The binder covers a broad surface of an AraC effector-binding domain-containing protein from Thalassotalea marina, made up of an exposed helix, the face of neighbouring strands and several bordering loops. The effects described here come from structure prediction, so the complexes and outcomes are computed, not measured, and real binding may differ.

Target sequence: MPIEQEKFTVSIINLPDIQVATLRHIGDPNNVMTTVGKFIEWRRQYHTPPSVSDTYNLLYADPDDVEPQDYQFDICAQTDQPIENQDYGVFTQKIAGGRYAMLKFTGPDSQLSYPLSYLYGTWLEQQGHELRDAPCVIKRIKMFPDVPHHLTEIEILLPIN

Starting binder sequence: MSEEERKFYKEKFEELIEYIKELKKNGELNHTVLLEIVTSADSLMYYLDPDEYEEVQEVIKKK

In silico complex, binder last:
């Protein structure tokens, strides 16, 4: 048997297309809160609270390993209807369905390097799966303030062929 | 929203502010952790007054 790595369980699942209302941040991470503020204002203006829509974050690269001009993420809220709002820059997109490697993680994002290192550095190599050209998806399952930060829970969803 | 619910969200707002300050103090507020802060603010600030929203924005945006 190969040397055992971190103790993370990874499941292969199939997802349908997931329609989401999206506000995208591109560029300097120090400006990310301006993007968030626009999304929060959009939610308040149109009465779309997080409690009734699943929250997703899309990551296009390692946030701590890219130049500021390449830093990008999407803040997403699941929706059954297309939502376009030119005043806030919110647009509708689909998280592509298909095969995903799914890893459930409990803990703050300051500890995300552990499950991500396992997934990218160990699991993919040992299993022989290839990544699709699509973002890493984080589904927020339990969030502050419903739970303390150390008990937040996510699904890391990595698109594979 | 009930008075109890409003008090709950106001208390959680203060908790988020303290969490951000603690992360900064410990050198743990990196670009990945910013996403947790963003998500926490997103899940919380829908229920708060605009004045409190602006305070969170200021704390989050401080250099």

The binder has three helices, with helix 2 supplying most of the interface. Each trial edits the binder and is compared with the reference, the best design so far, which is initially the starting sequence.

In trial 1, Asn30Gln + Glu36Tyr is predicted to be damaging. The binder's loop residue 30 loses contact with target Asp64, and binder His31 loses its hydrogen bonds. Tyr36 on helix 2 removes a like-charge pairing with target Asp109 and keeps a hydrogen bond to target His149, but this apparently does not compensate.

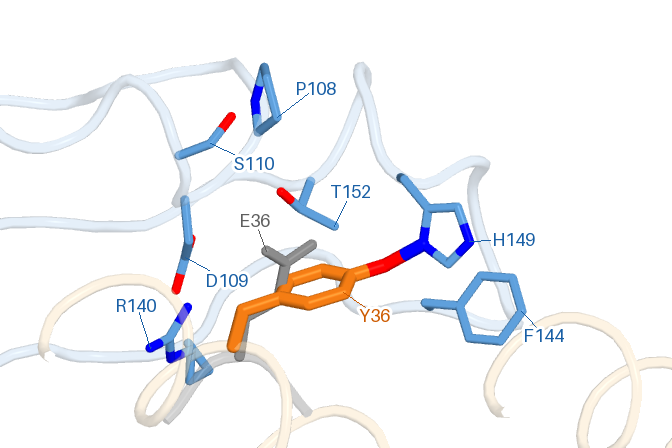
Glu36Tyr near target Asp109, His149 and Thr152, with the old side chain gray, the new one orange and target residues blue. These views use one predicted model apiece and draw its polar contacts as dashes; the text counts only contacts that most of the models share.

Trial 2, Leu34Ile + Ser43Gly, is also predicted to be damaging. On helix 2, residue 34 comes away from target Pro29, while Gly43 gives up serine's packing on target Met143 and its hydrogen bond to the backbone of target Phe144. Glycine may also weaken the helix.

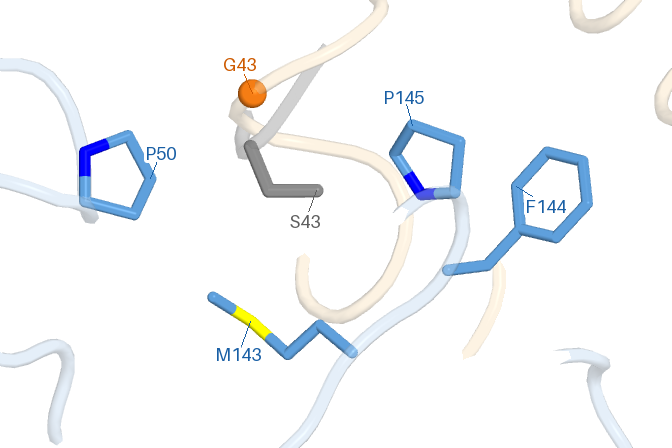
Ser43Gly beside target Pro50, Met143 and Phe144.

For Ala41Phe + Asp42Glu in trial 3, the prediction is severely damaging. Phe41 adds packing on target Met33 and Val36, and Glu42 keeps the salt bridge to target Arg43. However, binder Asn30 and His31 lose contacts, suggesting that the bulky ring disturbs how helix 2 sits.

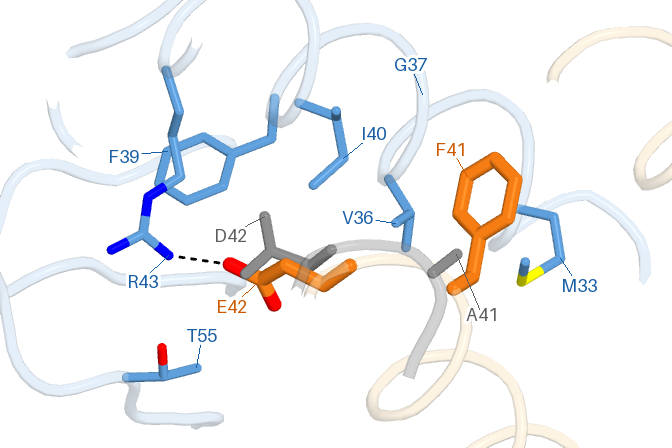
Ala41Phe + Asp42Glu facing target Met33, Val36, Ile40 and Arg43.

Trial 4 makes Glu36Phe + Asp42Glu + Ser43His, which is predicted to be advantageous and becomes the reference. Phe36 replaces an acid beside target Asp109 with a ring that reaches target Leu59, Leu112 and Ile138, a nonpolar pocket that Tyr36 did not engage. Glu42 retains the salt bridge, and His43 hydrogen-bonds to target Asp146. Filling the pocket is a plausible cause, though the edits are not separated. The presence of Glu42 here also points to Phe41 as the likelier problem in trial 3.

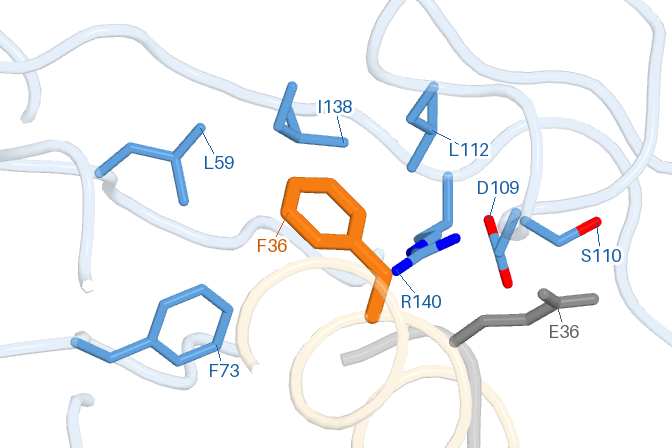
Glu36Phe among target Leu59, Asp109, Leu112 and Ile138.

Lys12Phe + Leu35Ile + Tyr46Glu, in trial 5, is predicted to be severely damaging. Phe12 on helix 1 touches target Phe144 and Pro145, as lysine did. Ile35 loses target Pro29, and Glu46 trades tyrosine's contacts with target Arg43, Arg44 and Pro49 for one with target Ile40. Lost packing at both ends of helix 2 may be responsible.

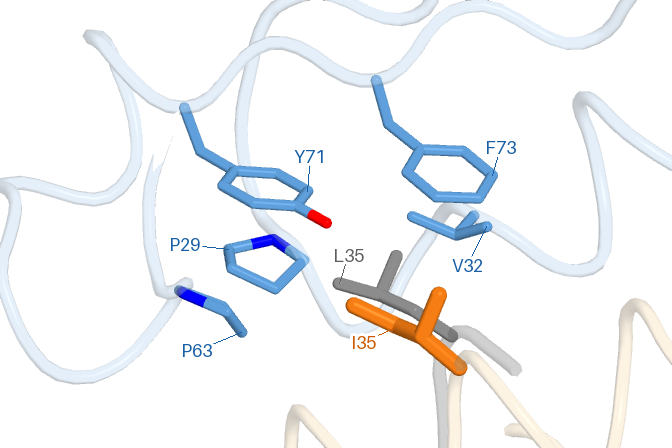
Leu35Ile with target Pro29, Val32, Pro63, Tyr71 and Phe73.

The prediction for trial 6, Leu34Ile + His43Ala, is advantageous, and both edits are carried forward. Ile34 touches target Asn30, as leucine did. Ala43 gives up the hydrogen bond to target Asp146 but still packs on target Pro50 and Met143, while binder Phe36 gains target Phe73. Since Ile34 also appeared in trial 2, a helix-favoring methyl group seems to serve position 43 better than glycine.

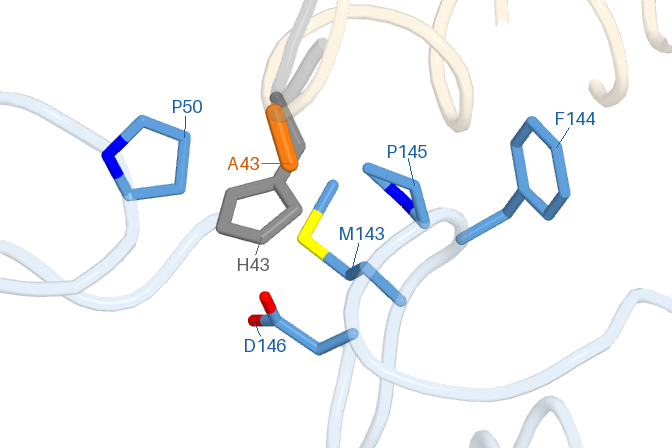
His43Ala near target Pro50, Met143 and Asp146.

Trial 7, Tyr46Glu + Tyr47Phe, is predicted to be damaging. At the end of helix 2, Glu46 keeps a backbone hydrogen bond to target Arg44 and touches target Pro49 and Pro50, but loses the ring's packing on target Arg43 and Arg44. Residue 47 hardly reaches the target in either form. Despite the nearby arginines, an acid seems a poor substitute for the ring.

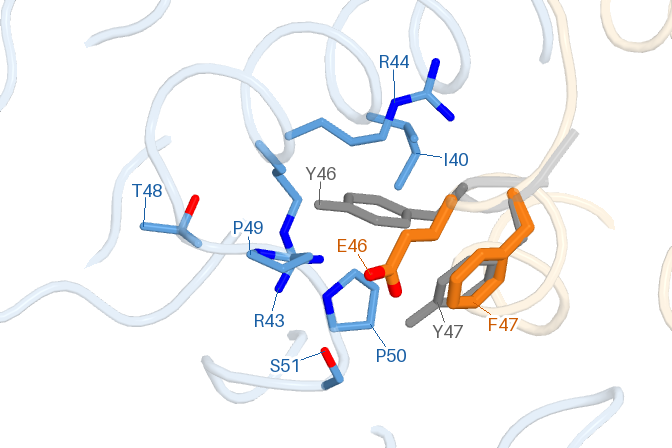
Tyr46Glu + Tyr47Phe near target Arg43, Arg44, Pro49 and Pro50.

In trial 8, Arg6Gln + Thr39Ala is predicted to be neutral, so the reference stays. Residue 6 on helix 1 has no lasting target contact. Ala39 still touches target Phe73 but loses target Ile75 and the hydrogen bonds to target Asn57 and Arg140, which therefore appear dispensable.

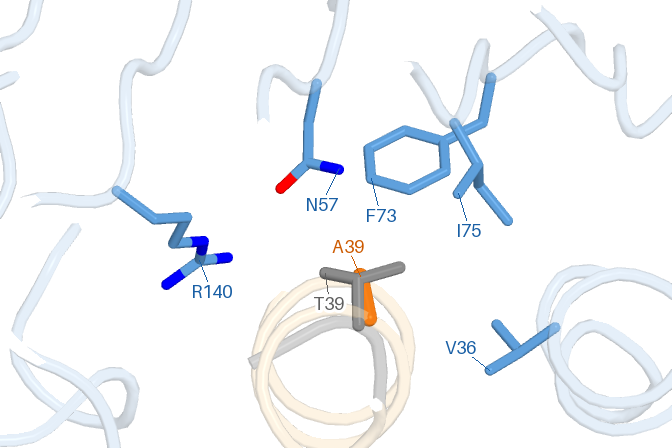
Thr39Ala facing target Asn57, Phe73, Ile75 and Arg140.

Ser40Lys + Leu48Glu is predicted to be damaging in trial 9. Lys40 replaces serine's hydrogen bond to target Asp109 with a salt bridge and also bonds to target His149. The loop residue 48 keeps its backbone bond to target Arg44. Binder Leu23 and Val33 lose target Ser110, however, and binder Phe36 loses target Phe73, so the new polar contacts may come at the expense of packing.

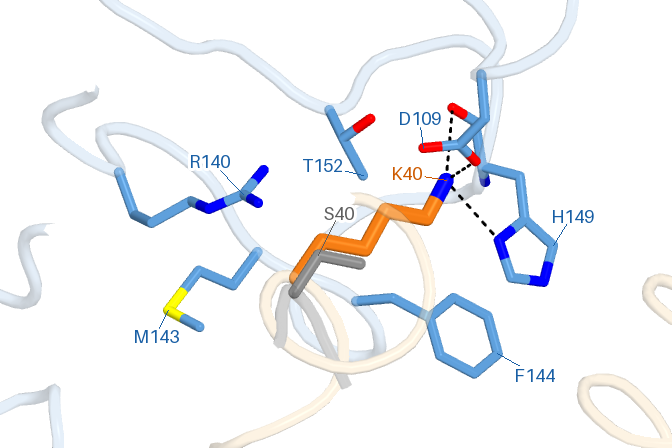
Ser40Lys near target Asp109, His149 and Thr152.

With Phe36Arg + Pro50Met + Ile60Lys, trial 10 is predicted to be severely damaging. The complex cannot be placed reliably, so there are no new contacts to interpret. Binder Pro50 and Ile60 on helix 3 only grazed the target, making a charge in place of the pocket-filling ring the likeliest cause.

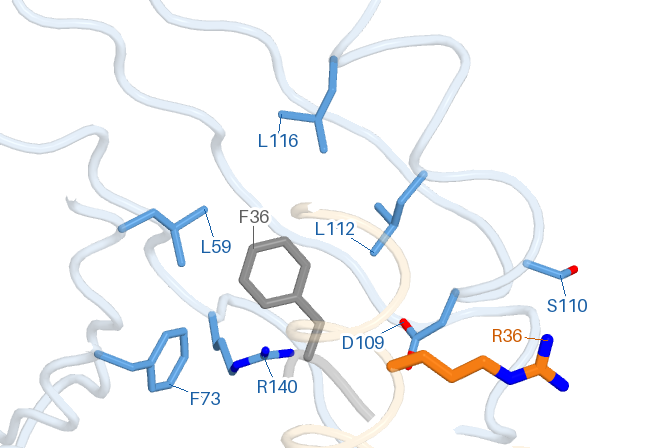
Phe36Arg with target Phe73, Asp109, Leu112 and Arg140.

In trial 11, Val38Ser + Met45Leu is predicted to be advantageous and is adopted as the reference. Ser38 keeps only target Met33, giving up valine's contacts with target Val32 and Val36. Leu45 packs on target Met33 and Ile40, as methionine did. Binder Thr39, Glu42 and Gln57 all gain contacts, so the smaller residue at 38 may let the binder settle against the target helix.

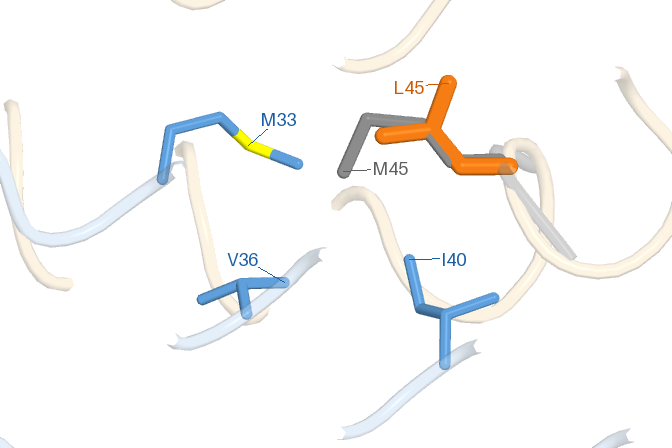
Met45Leu against target Met33, Val36 and Ile40.

Trial 12, Tyr19Leu + Ser38Thr, is predicted to be tolerated, with no gain, and is not kept. Leu19 on helix 1 loses the hydrogen bond to target Ser110 but still packs on target His149. Thr38 adds contact with target Val32, suggesting there is room for an extra methyl group.

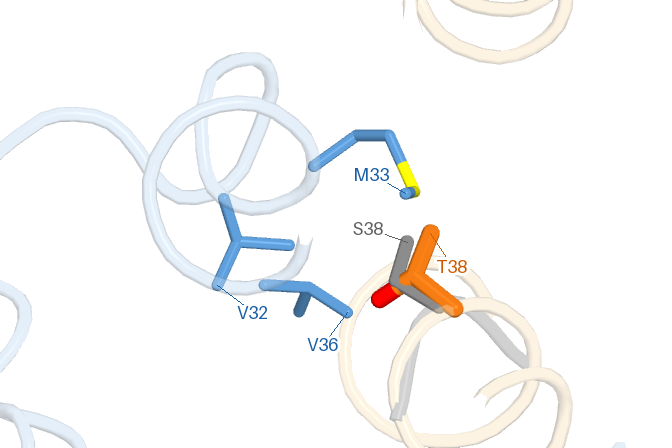
Ser38Thr beside target Val32, Met33 and Val36.

A severely damaging result is predicted for trial 13, Leu44Phe + Tyr47Phe. Phe44 meets target Phe144 and Pro145, just as leucine did, while Phe47 has no lasting contact and binder Ser38 loses target Met33. These modest changes do not explain the size of the drop.

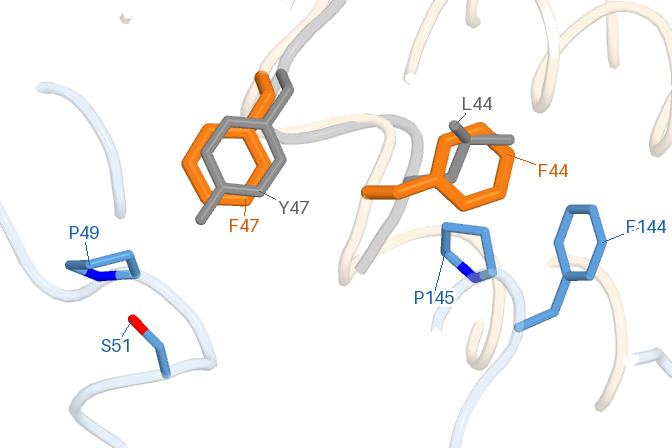
Leu44Phe + Tyr47Phe near target Pro49, Ser51, Phe144 and Pro145.

Trial 14 combines Tyr9Met + Phe36Glu + Leu44Gln and is predicted to be severely damaging too. Glu36 leaves the nonpolar pocket and again sits near the like charge of target Asp109. Met9 on helix 1 loses target Pro145, and Gln44 loses target Phe144. All three edits remove nonpolar packing, so each may contribute.

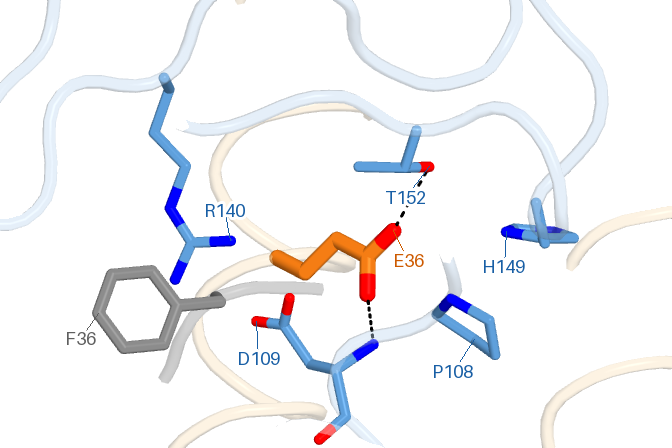
Phe36Glu near target Pro108, Asp109 and Arg140, with the old binder laid onto the new pose.

For trial 15, Ser40Gly + Gln57Arg, the prediction is neutral and the reference is unchanged. Gly40 drops the hydrogen bond to target Asp109. Arg57 on helix 3 still packs on target Met33 but loses glutamine's bonds to the backbone of target Asn30, Met33 and Thr34. Neither set of bonds appears essential.

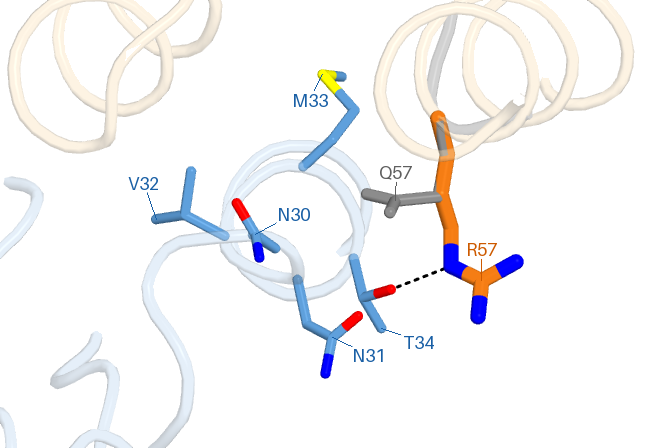
Gln57Arg near target Asn30, Met33 and Thr34.

Ser38Phe + Leu45Met, in trial 16, is predicted to be severely damaging. Both new side chains add contact with target Val36, and Phe38 also reaches target Val32. Yet binder Thr39, Tyr53 and Val56 lose packing on target Ile75, Ile40 and Met33, respectively. Earlier references carried Met45, so crowding by the ring at 38 is the more likely cause.

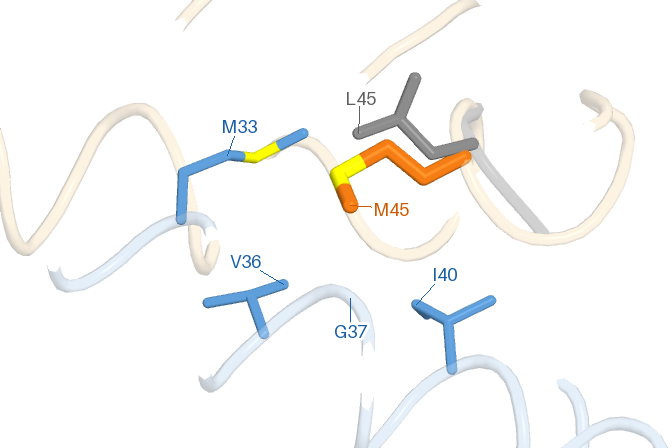
Leu45Met against target Met33, Val36 and Ile40.

In trial 17, Thr39Leu + Tyr53Asn is likewise predicted to be severely damaging. Leu39 keeps the packing on target Asn57, Phe73 and Ile75 without threonine's hydrogen bonds. Asn53 on helix 3 largely loses tyrosine's contacts with target Gly37, Ile40 and Glu41. Alanine was tolerated at 39, so leucine's bulk or the missing ring at 53 seems more important than the bonds lost at 39.

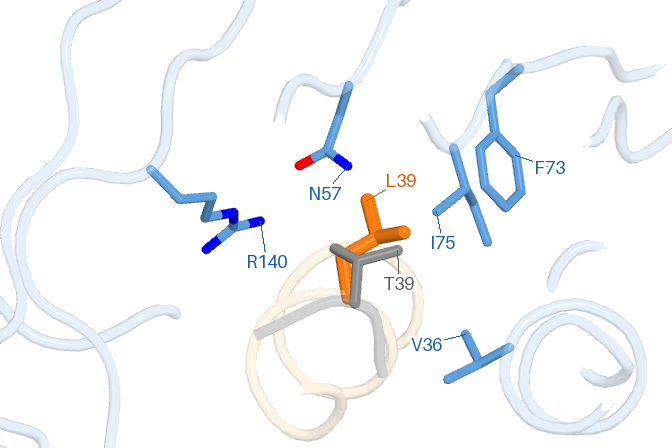
Thr39Leu facing target Asn57, Phe73, Ile75 and Arg140.

Trial 18, His31Lys + Val33Ala + Leu35Val, is predicted to be tolerated but does not replace the reference. At the start of helix 2, Lys31 retains target Pro29 and Pro63, and Ala33 retains target Ser110. Val35 loses target Pro63 but keeps the rest of leucine's contacts, including target Pro29, which Ile35 lost.

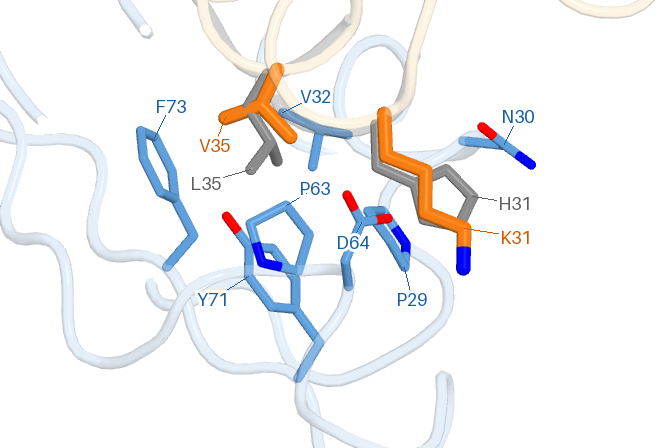
His31Lys + Leu35Val near target Pro29, Val32, Pro63, Tyr71 and Phe73.

The best design overall comes from trial 11 and differs from the start by Leu34Ile + Glu36Phe + Val38Ser + Asp42Glu + Ser43Ala + Met45Leu. It is predicted to be a large improvement, with a confidently modelled interface.

Final binder sequence: MSEEERKFYKEKFEELIEYIKELKKNGELNHTVILFISTSAEALLYYLDPDEYEEVQEVIKKK

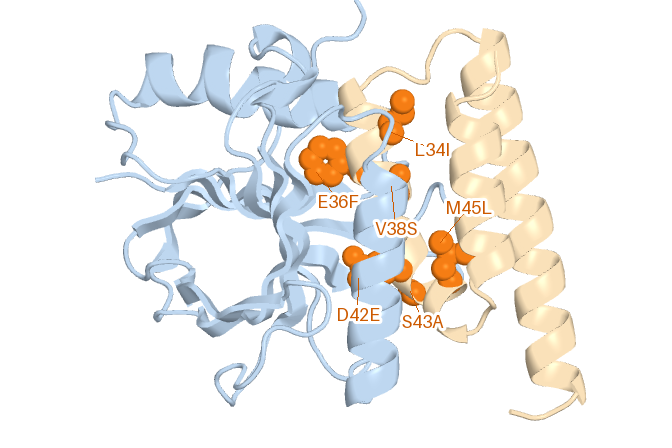
The final complex, with the target pale blue, the binder pale orange and side chains that differ from the start as orange spheres.

The predictions favor a binder anchored by nonpolar side chains on helix 2, although every trial combines edits and single-position preferences remain inferences. Binder position 36 favors phenylalanine, reaching target Phe73, Leu112 and Ile138, and position 35 takes leucine or valine against target Pro29, Tyr71 and Phe73. Leucine suits binder position 44, on target Phe144 and Pro145, and position 45, on target Met33 and Ile40. At the edge, the favored designs keep binder Tyr46 on target Arg43 and Arg44, binder Tyr53 on the target helix, and an acid at 42 paired with target Arg43.

Between these anchors, the predictions favor small binder residues: serine or threonine at 38, threonine or alanine at 39, serine or glycine at 40, and alanine at 43. Several hydrogen bonds appear optional, and extra contacts alone do not make a better design. The changes to avoid are a charge at 36, bulk at 38 through 41, glycine at 43, and replacement of Leu44 or the tyrosines at 46, 47 and 53.